# A helical minibinder against ribosomal protein uL18

## The starting interface

The starting design was a 71-residue helical minibinder, set against large ribosomal subunit protein uL18 from Cytomitobacter, or possibly one domain of it. Nothing here was made or tested in a laboratory, so every structure and binding effect is a prediction.

Target: MSRLAISFCRRQQRRRYKLRLNNAGNRLRLSVFKSNKFIYAQAIDDANHITIASVSSNSKDFPKDSLKTYGMESFKWIGKQIADKLKAKNKTKIVFDIGGWKMHGCIKALADTARENGLEF

Starting design: DDYRERQFMLQIKYADAAGDEFRDEIASLFTRAVEVIRSEADVEEFRRRLERLGLNSDEGVRFLRELLRAQ

Structure prediction before any mutation:
């Protein structure tokens, strides 16, 4: 059997447990994933196991003619788009989930842009 | 992190095929399925939900079955 699936289940449970311990306000979890290929942000309601909003740099609406798929401005664009979507749904209180990454560089740019555009965290 | 890249690529592909208005519903289908998958019944419910949106479920179903077998 693949180590991939065992590691997947264990890591998912640990991350979720930690975030739930710290989520006193029942806020949406703004989860960010990045790879060499794309950026994916989603706001998750963990109580109901649903995604309220999501944005990706690999989707049709990403301005690939003017932005690189991976770079500072791309992270800022993602931050603005997810904030706009959550504002439209009146769900602006979030917990920022960046996994093992640090809050600097492009990740900080995404977070700062989201906060500037109305997300509370 | 191996499964997360594949998961998100499938979510993007399905959302591009179904239309932007279904993007969040598709993301929710994957989020819920990945978290709670326990049996082939769960895989069949996921398949039905995708096909109700007019989508070809084969790749998504294969992804979930691989996760199920690894448990």
């Amino acid at each position: 059997m693949s180590r991939l699936a065992i590691s997947f289940c264990r890591r998912q449970q640990r991350r979720r447990y930690k975030l739930r311990l710290n989520n006193a306000g029942n806020r949406l979890r703004l989860s960010v994933f990045k790879s060499n290929k794309f950026i994916y942000a989603q706001a998750i309601d963990d109580a109901n196991h649903i995604t309220i909003a999501s944005v990706s740099s690999n989707s049709k609406d990403f301005p690939k003619d003017s932005l690189k798929t991976y770079g500072m401005e791309s992270f800022k664009w993602i931050g603005k788009q997810i904030a706009d979507k959550l504002k439209a749904k009146n769900k602006t209180k979030i917990v920022f989930d960046i996994g093992g990454w640090k809050m600097h560089g492009c990740i900080k740019a995404l977070a700062d842009t989201a906060r500037e555009n109305g997300l509370e965290f | 992190d191996d499964y997360r890249e594949r998961q998100f690529m499938l979510q993007i592909k399905y959302a591009d095929a179904a239309g932007d208005e279904f993007r969040d519903e598709i993301a929710s289908l994957f989020t819920r399925a990945v978290e709670v998958i326990r049996s082939e019944a769960d895989v069949e419910e996921f398949r039905r939900r995708l096909e109700r949106l007019g989508l070809n479920s084969d790749e998504g179903v294969r992804f979930l079955r691989e996760l199920l077998r690894a448990q």

Two binder helices lay across the target's strands. On helix 1, E5, F8, M9 and I12 covered an aromatic patch formed by target F33, F38 and Y40. Helix 2 followed the target from H49 to S54, with binder D24, S28 and T31 supplying hydrogen bonds. Each trial mutated the best design so far, which we'll call the reference.

## The target's first helix and the loop at D61

In trial 1, Y3M/D20E was predicted to bind better, and it became the reference. Binder Y3 had made no lasting contact, whereas methionine settled against L4, A5 and F8 near the target's N-terminus. Binder L67 and A70 also reached that region. Position 20 stayed acidic and close to target D61, so the new hydrophobic contacts seem the likelier explanation, though neither mutation was tried alone.

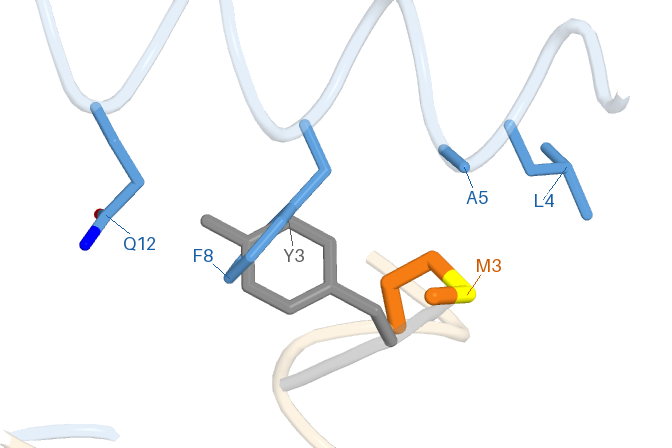
Y3M beside target L4, A5, F8 and Q12, with the old side chain gray, the new one orange and target residues blue. Throughout, dashed lines are the polar contacts of just the one model drawn; the text counts only contacts that most of the models share.

## Along the strands

Trial 2, D24Y/V34G, was predicted to bind far worse. Binder D24 had hydrogen-bonded to the backbone and side chain of target S54, and binder V34 had touched target F8. The variant could not be placed reliably, so its contacts are unknown. Tyrosine may have been too bulky for this polar site, and glycine tends to loosen a helix.

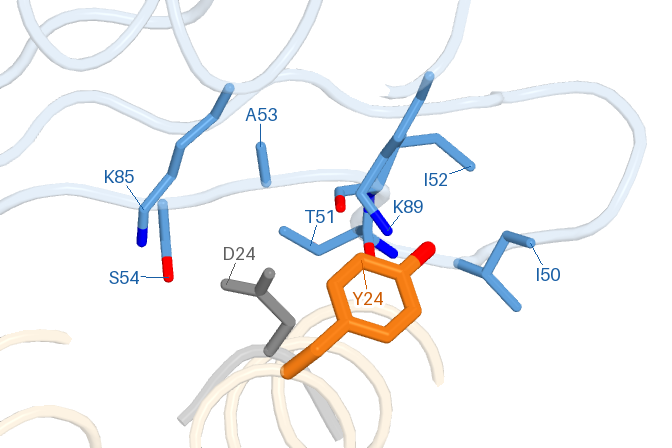
D24Y, laid onto the reference pose, near target A53, S54, K85 and K89.

Predicted binding also fell sharply with R23I/R32E in trial 3, leaving no trustworthy arrangement. Binder R23 had only grazed target S54, S59 and K85, while R32 had rested against target H49. One mutation put a hydrophobic group in polar surroundings and the other reversed a charge, but those light contacts hardly explain so large a loss.

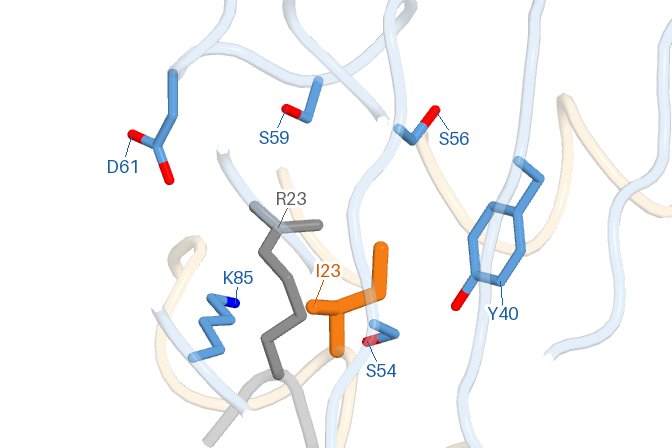
R23I, overlaid on the reference pose, near target S54, S59, D61 and K85.

Trial 4 brought E5M/A27T, which was predicted to bind much worse and had no dependable placement. Binder E5 had done two jobs, lying against target F33 and F38 while hydrogen-bonding to target S35. Methionine could plausibly do only the first. Binder A27 had sat against target T51, where a branched threonine might not fit.

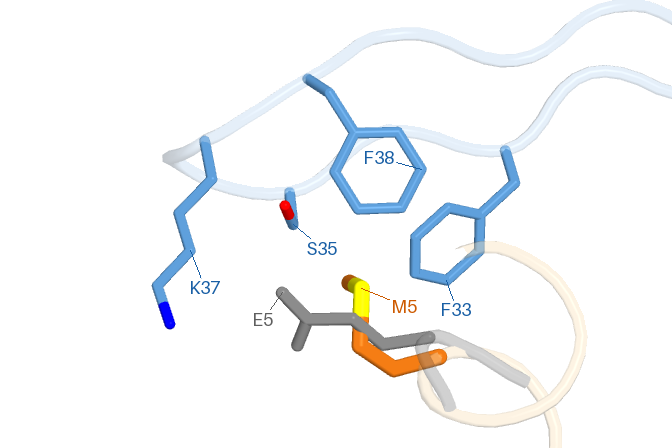
E5M, laid onto the reference pose, with target F33, S35, K37 and F38.

For E20K/A27N, trial 5, the prediction was again far worse binding. Swapping binder E20 for lysine should have eased repulsion from target D61, yet the model found no convincing complex. Asparagine may have crowded target T51 where alanine had fitted, although the lysine could share the blame.

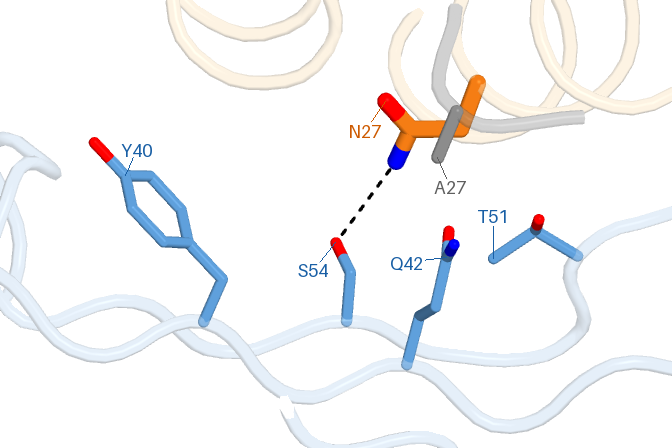
A27N among target Y40, Q42, T51 and S54.

## The edges of the site and the pocket by S35

Trial 6, M3V/E20A, was predicted to bind worse. Binder V3 still touched target A5 and F8 but no longer reached L4. A20 escaped the like charge of target D61 without finding a steady partner, and binder R23 came near positively charged target K85. Methionine's longer reach may therefore have mattered.

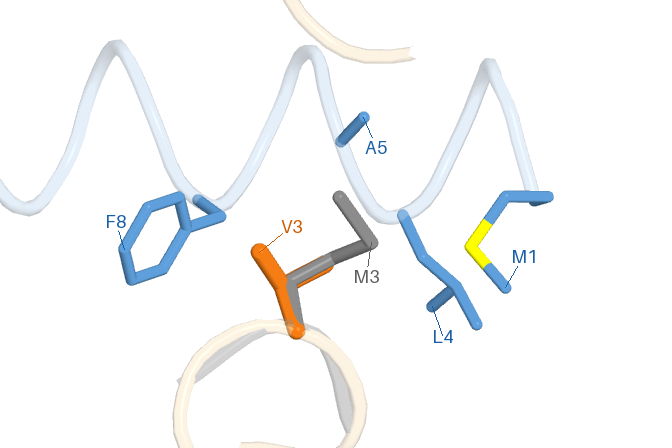
M3V beside target M1, L4, A5 and F8.

With E5D/S28R in trial 7, predicted binding became much worse, and the binder's position was uncertain. Aspartate kept the charge of E5 but may have been too short to span target F33, F38 and S35. Binder S28 had touched target I50 and hydrogen-bonded to the backbone of T51, a close approach that probably left little room for arginine.

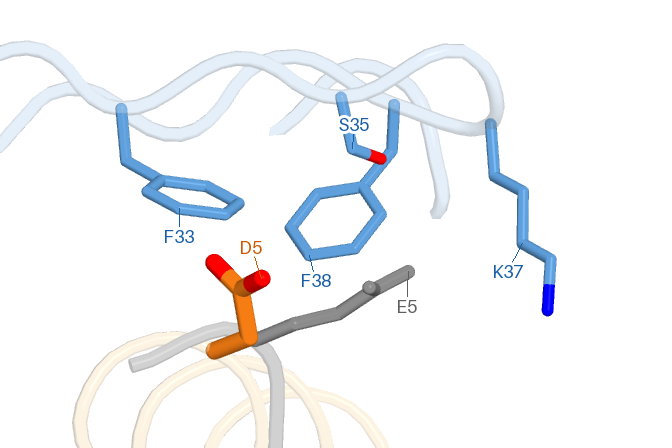
E5D, overlaid on the reference pose, with target F33, S35, K37 and F38.

E5I/E20D, in trial 8, was predicted to bind far worse as well, with no reliable docking. Isoleucine at binder position 5 could not supply glutamate's hydrogen bond to target S35. Position 20, near target D61, merely returned to its starting aspartate, which casts more suspicion on E5I.

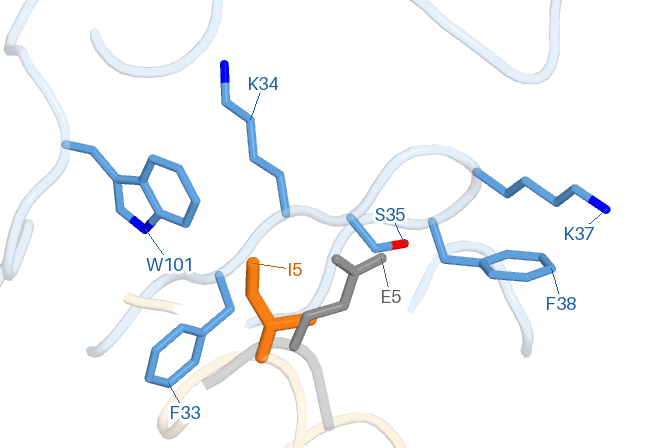
E5I near target F33, S35, K37 and F38.

In trial 9, V36L/L67M was predicted to bind worse. Binder L36 touched target H49 just as valine had. However, L67, on binder helix 4, had nestled against target A5, F8 and C9, and methionine held none of them steadily. Binder M3 also lost target L4 and A5, suggesting that this hydrophobic cluster had loosened.

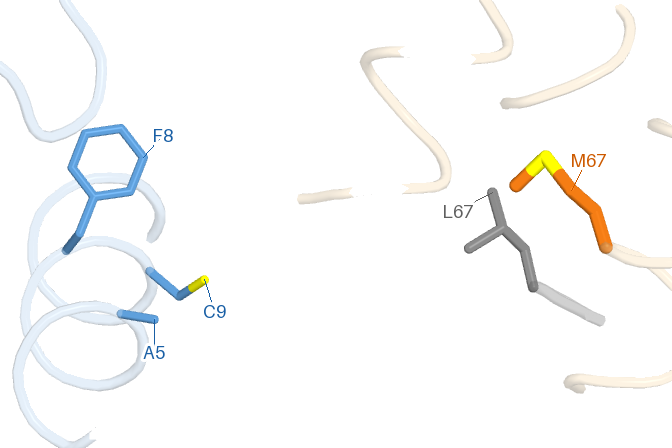
L67M next to target A5, F8 and C9.

Trial 10 introduced E5Q/D24S, and its predicted binding was far worse. Glutamine preserved the length of binder E5, by target S35, and serine offered a hydroxyl where binder D24 had bonded to target S54. With no credible complex to inspect, we can only infer that one or both sites needed a carboxylate.

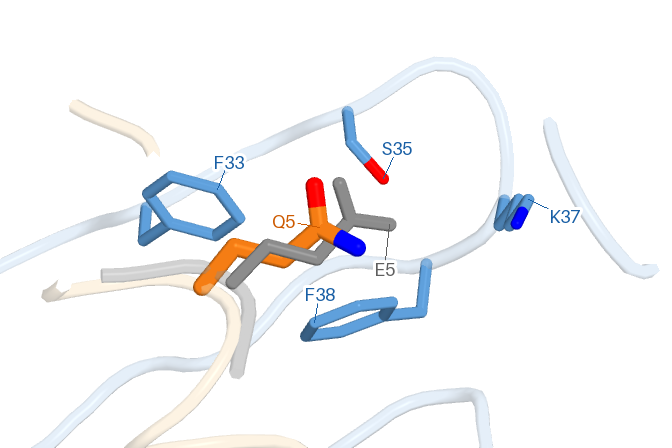
E5Q, laid onto the reference pose, with target F33, S35, K37 and F38.

## The aromatic patch and helix 2

The prediction for F8H/V36G, trial 11, was worse binding. Binder F8 had touched target F33, F38 and Y40, but the more polar histidine gave up F38 and met Q42. Binder E5 and M9 lost F38 too, and binder Q11 lost its hydrogen bond to Y40. Glycine at position 36 meanwhile let go of target H49, so both helices had poorer contacts.

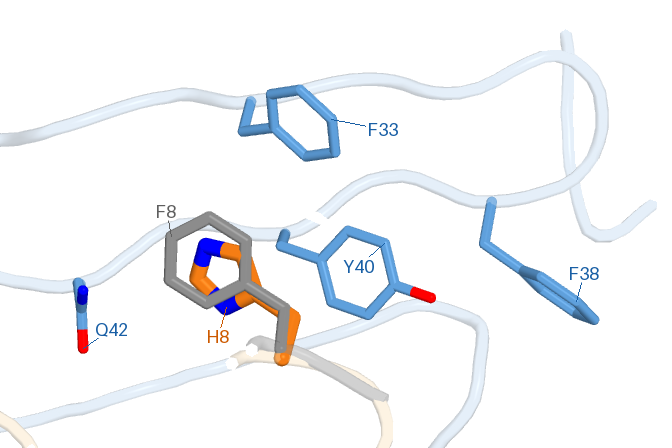
F8H among target F33, F38, Y40 and Q42.

In trial 12, R23Q/E35A was predicted to bind better, and this design became the reference. Where binder R23 had only brushed the surface, neutral glutamine hydrogen-bonded to the backbone and side chain of target S54. Binder E20 also gained a bond to the backbone of target K60. Alanine at position 35 kept contact with target H49 but surrendered a salt bridge to target R16. The new hydrogen bonds may have outweighed that loss.

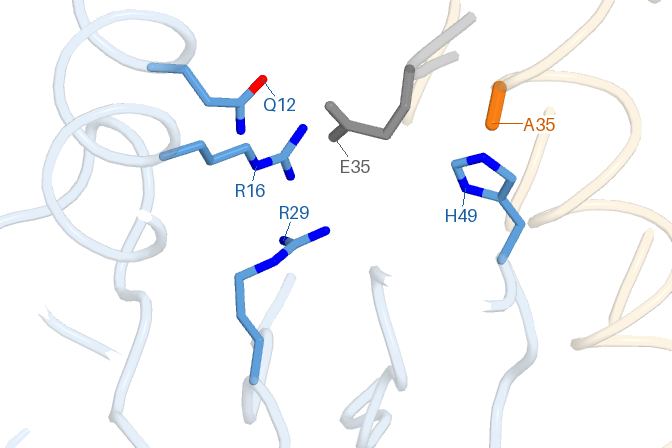
E35A near target Q12, R16, R29 and H49.

F8W/A35V was predicted to bind far worse in trial 13. Binder V35 still touched target H49. Tryptophan kept target F33 and Y40 and extended to A41 and Q42, but left F38, as did binder E5 and I12. Binder D24 also lost a salt bridge to target K85. The larger ring may have pushed helix 1 out of position.

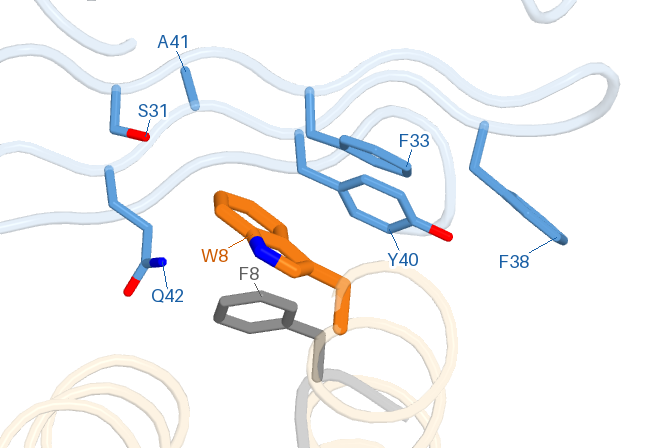
F8W among target F33, F38, Y40, A41 and Q42.

Trial 14, E20Q/D24A, also came out far worse in predicted binding. Binder E20 had bonded to the backbone of target K60, whereas glutamine only skimmed D61. Alanine removed the bonds from binder D24 to target S54 and its salt bridge to K85. Binder E5 and F8 slipped off target F38, so losing these polar anchors apparently disturbed helix 1 too.

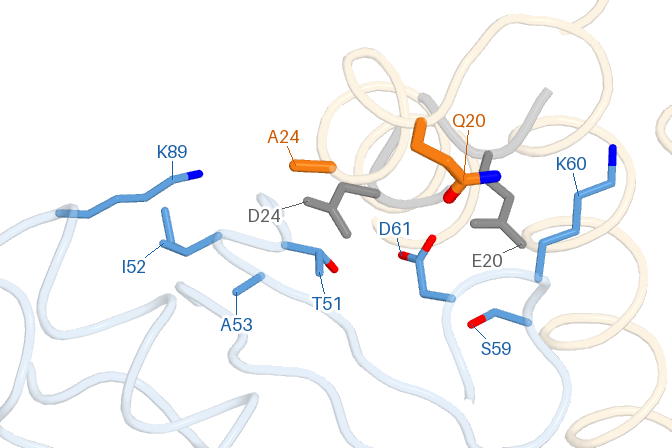
D24A and E20Q with target T51, I52, A53, S59, K60, D61 and K89.

In trial 15, M9I/S28R was predicted to bind much worse, and the binder found no well-defined position. Binder M9 had leaned on target F38, which a shorter, branched isoleucine might miss. Arginine again replaced the small serine bonded to the backbone of target T51. Two large losses with S28R made it suspect, without clearing its partner mutations.

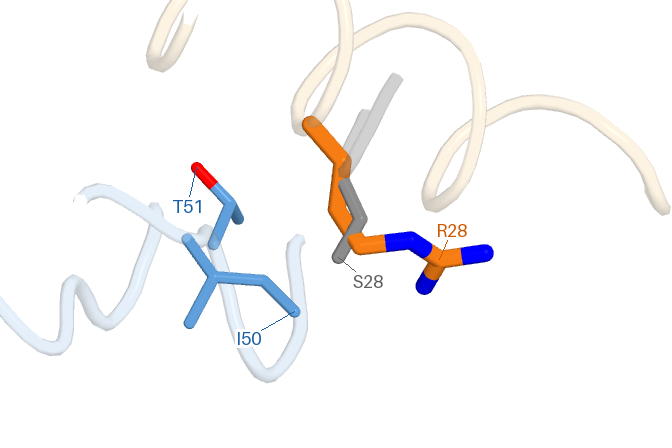
S28R beside target I50 and T51.

F8L/E20D, trial 16, was predicted to bind better and took over as the reference. Unlike histidine and tryptophan, binder L8 retained target F38 along with F33 and Y40. Binder D20 kept the bond to the backbone of target K60, and binder R4 gained one to the backbone of target V32. A compact hydrophobic side chain may have let helix 1 sit more snugly, though the mutations' effects cannot be separated.

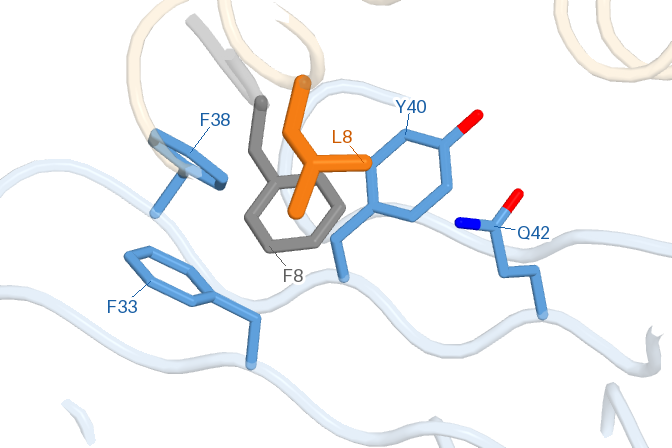
F8L among target F33, F38, Y40 and Q42.

Trial 17, Q23R/A35R, was predicted to bind far worse. Binder R23 traded glutamine's bonds to target S54 for a salt bridge with target D61, close to positive K85. Binder R35 still touched target H49 and paired with D46, but approached target R29. The binder shifted, and its R4 lost hydrogen bonds to target S31 and V32. The salt bridges apparently could not repay the repulsion and lost bonds.

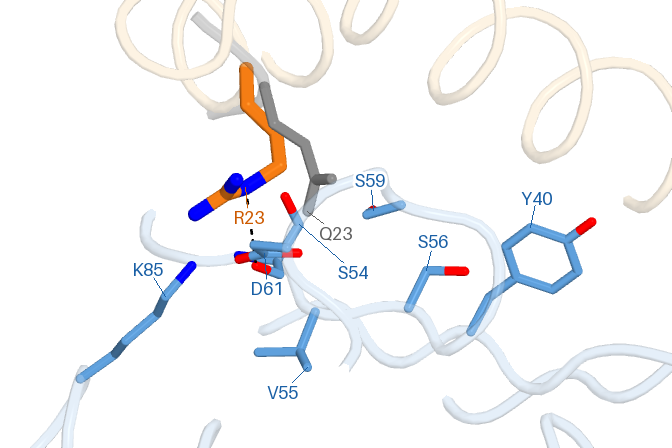
Q23R near target S54, S59, D61 and K85.

## What uL18 wants from a binder

The best design came from trial 16. It carried Y3M/F8L/R23Q/E35A, with position 20 back at aspartate, and was predicted to bind far better than the start, with a confidently modelled interface.

Final design: DDMRERQLMLQIKYADAAGDEFQDEIASLFTRAVAVIRSEADVEEFRRRLERLGLNSDEGVRFLRELLRAQ

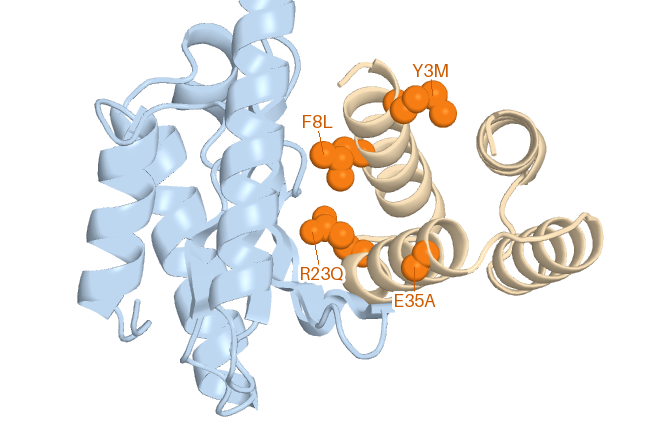
The final complex, with the target pale blue, the binder pale orange and side chains that differ from the start as orange spheres.

Because mutations came in pairs, single-position preferences remain inferences. On binder helix 1, the predictions favored leucine at position 8, with M9 and I12 helping to cover the aromatic patch, especially target F38. They also favored glutamate at position 5, since every variant replacing it was predicted to bind far worse. Binder M3 and L67 suited the hydrophobic face of the target's first helix. Binder R4, Q11 and T31 supplied hydrogen bonds but were never varied.

On helix 2, the predictions favored an acidic residue at position 20 for the backbone of target K60, glutamine at 23 and aspartate at 24 for target S54, and small residues at 27, 28 and 35 against target T51 and H49. They argued against histidine or tryptophan at binder position 8, extra bulk beside target T51, glycine within helix 2, and arginines near the target's own positive charges.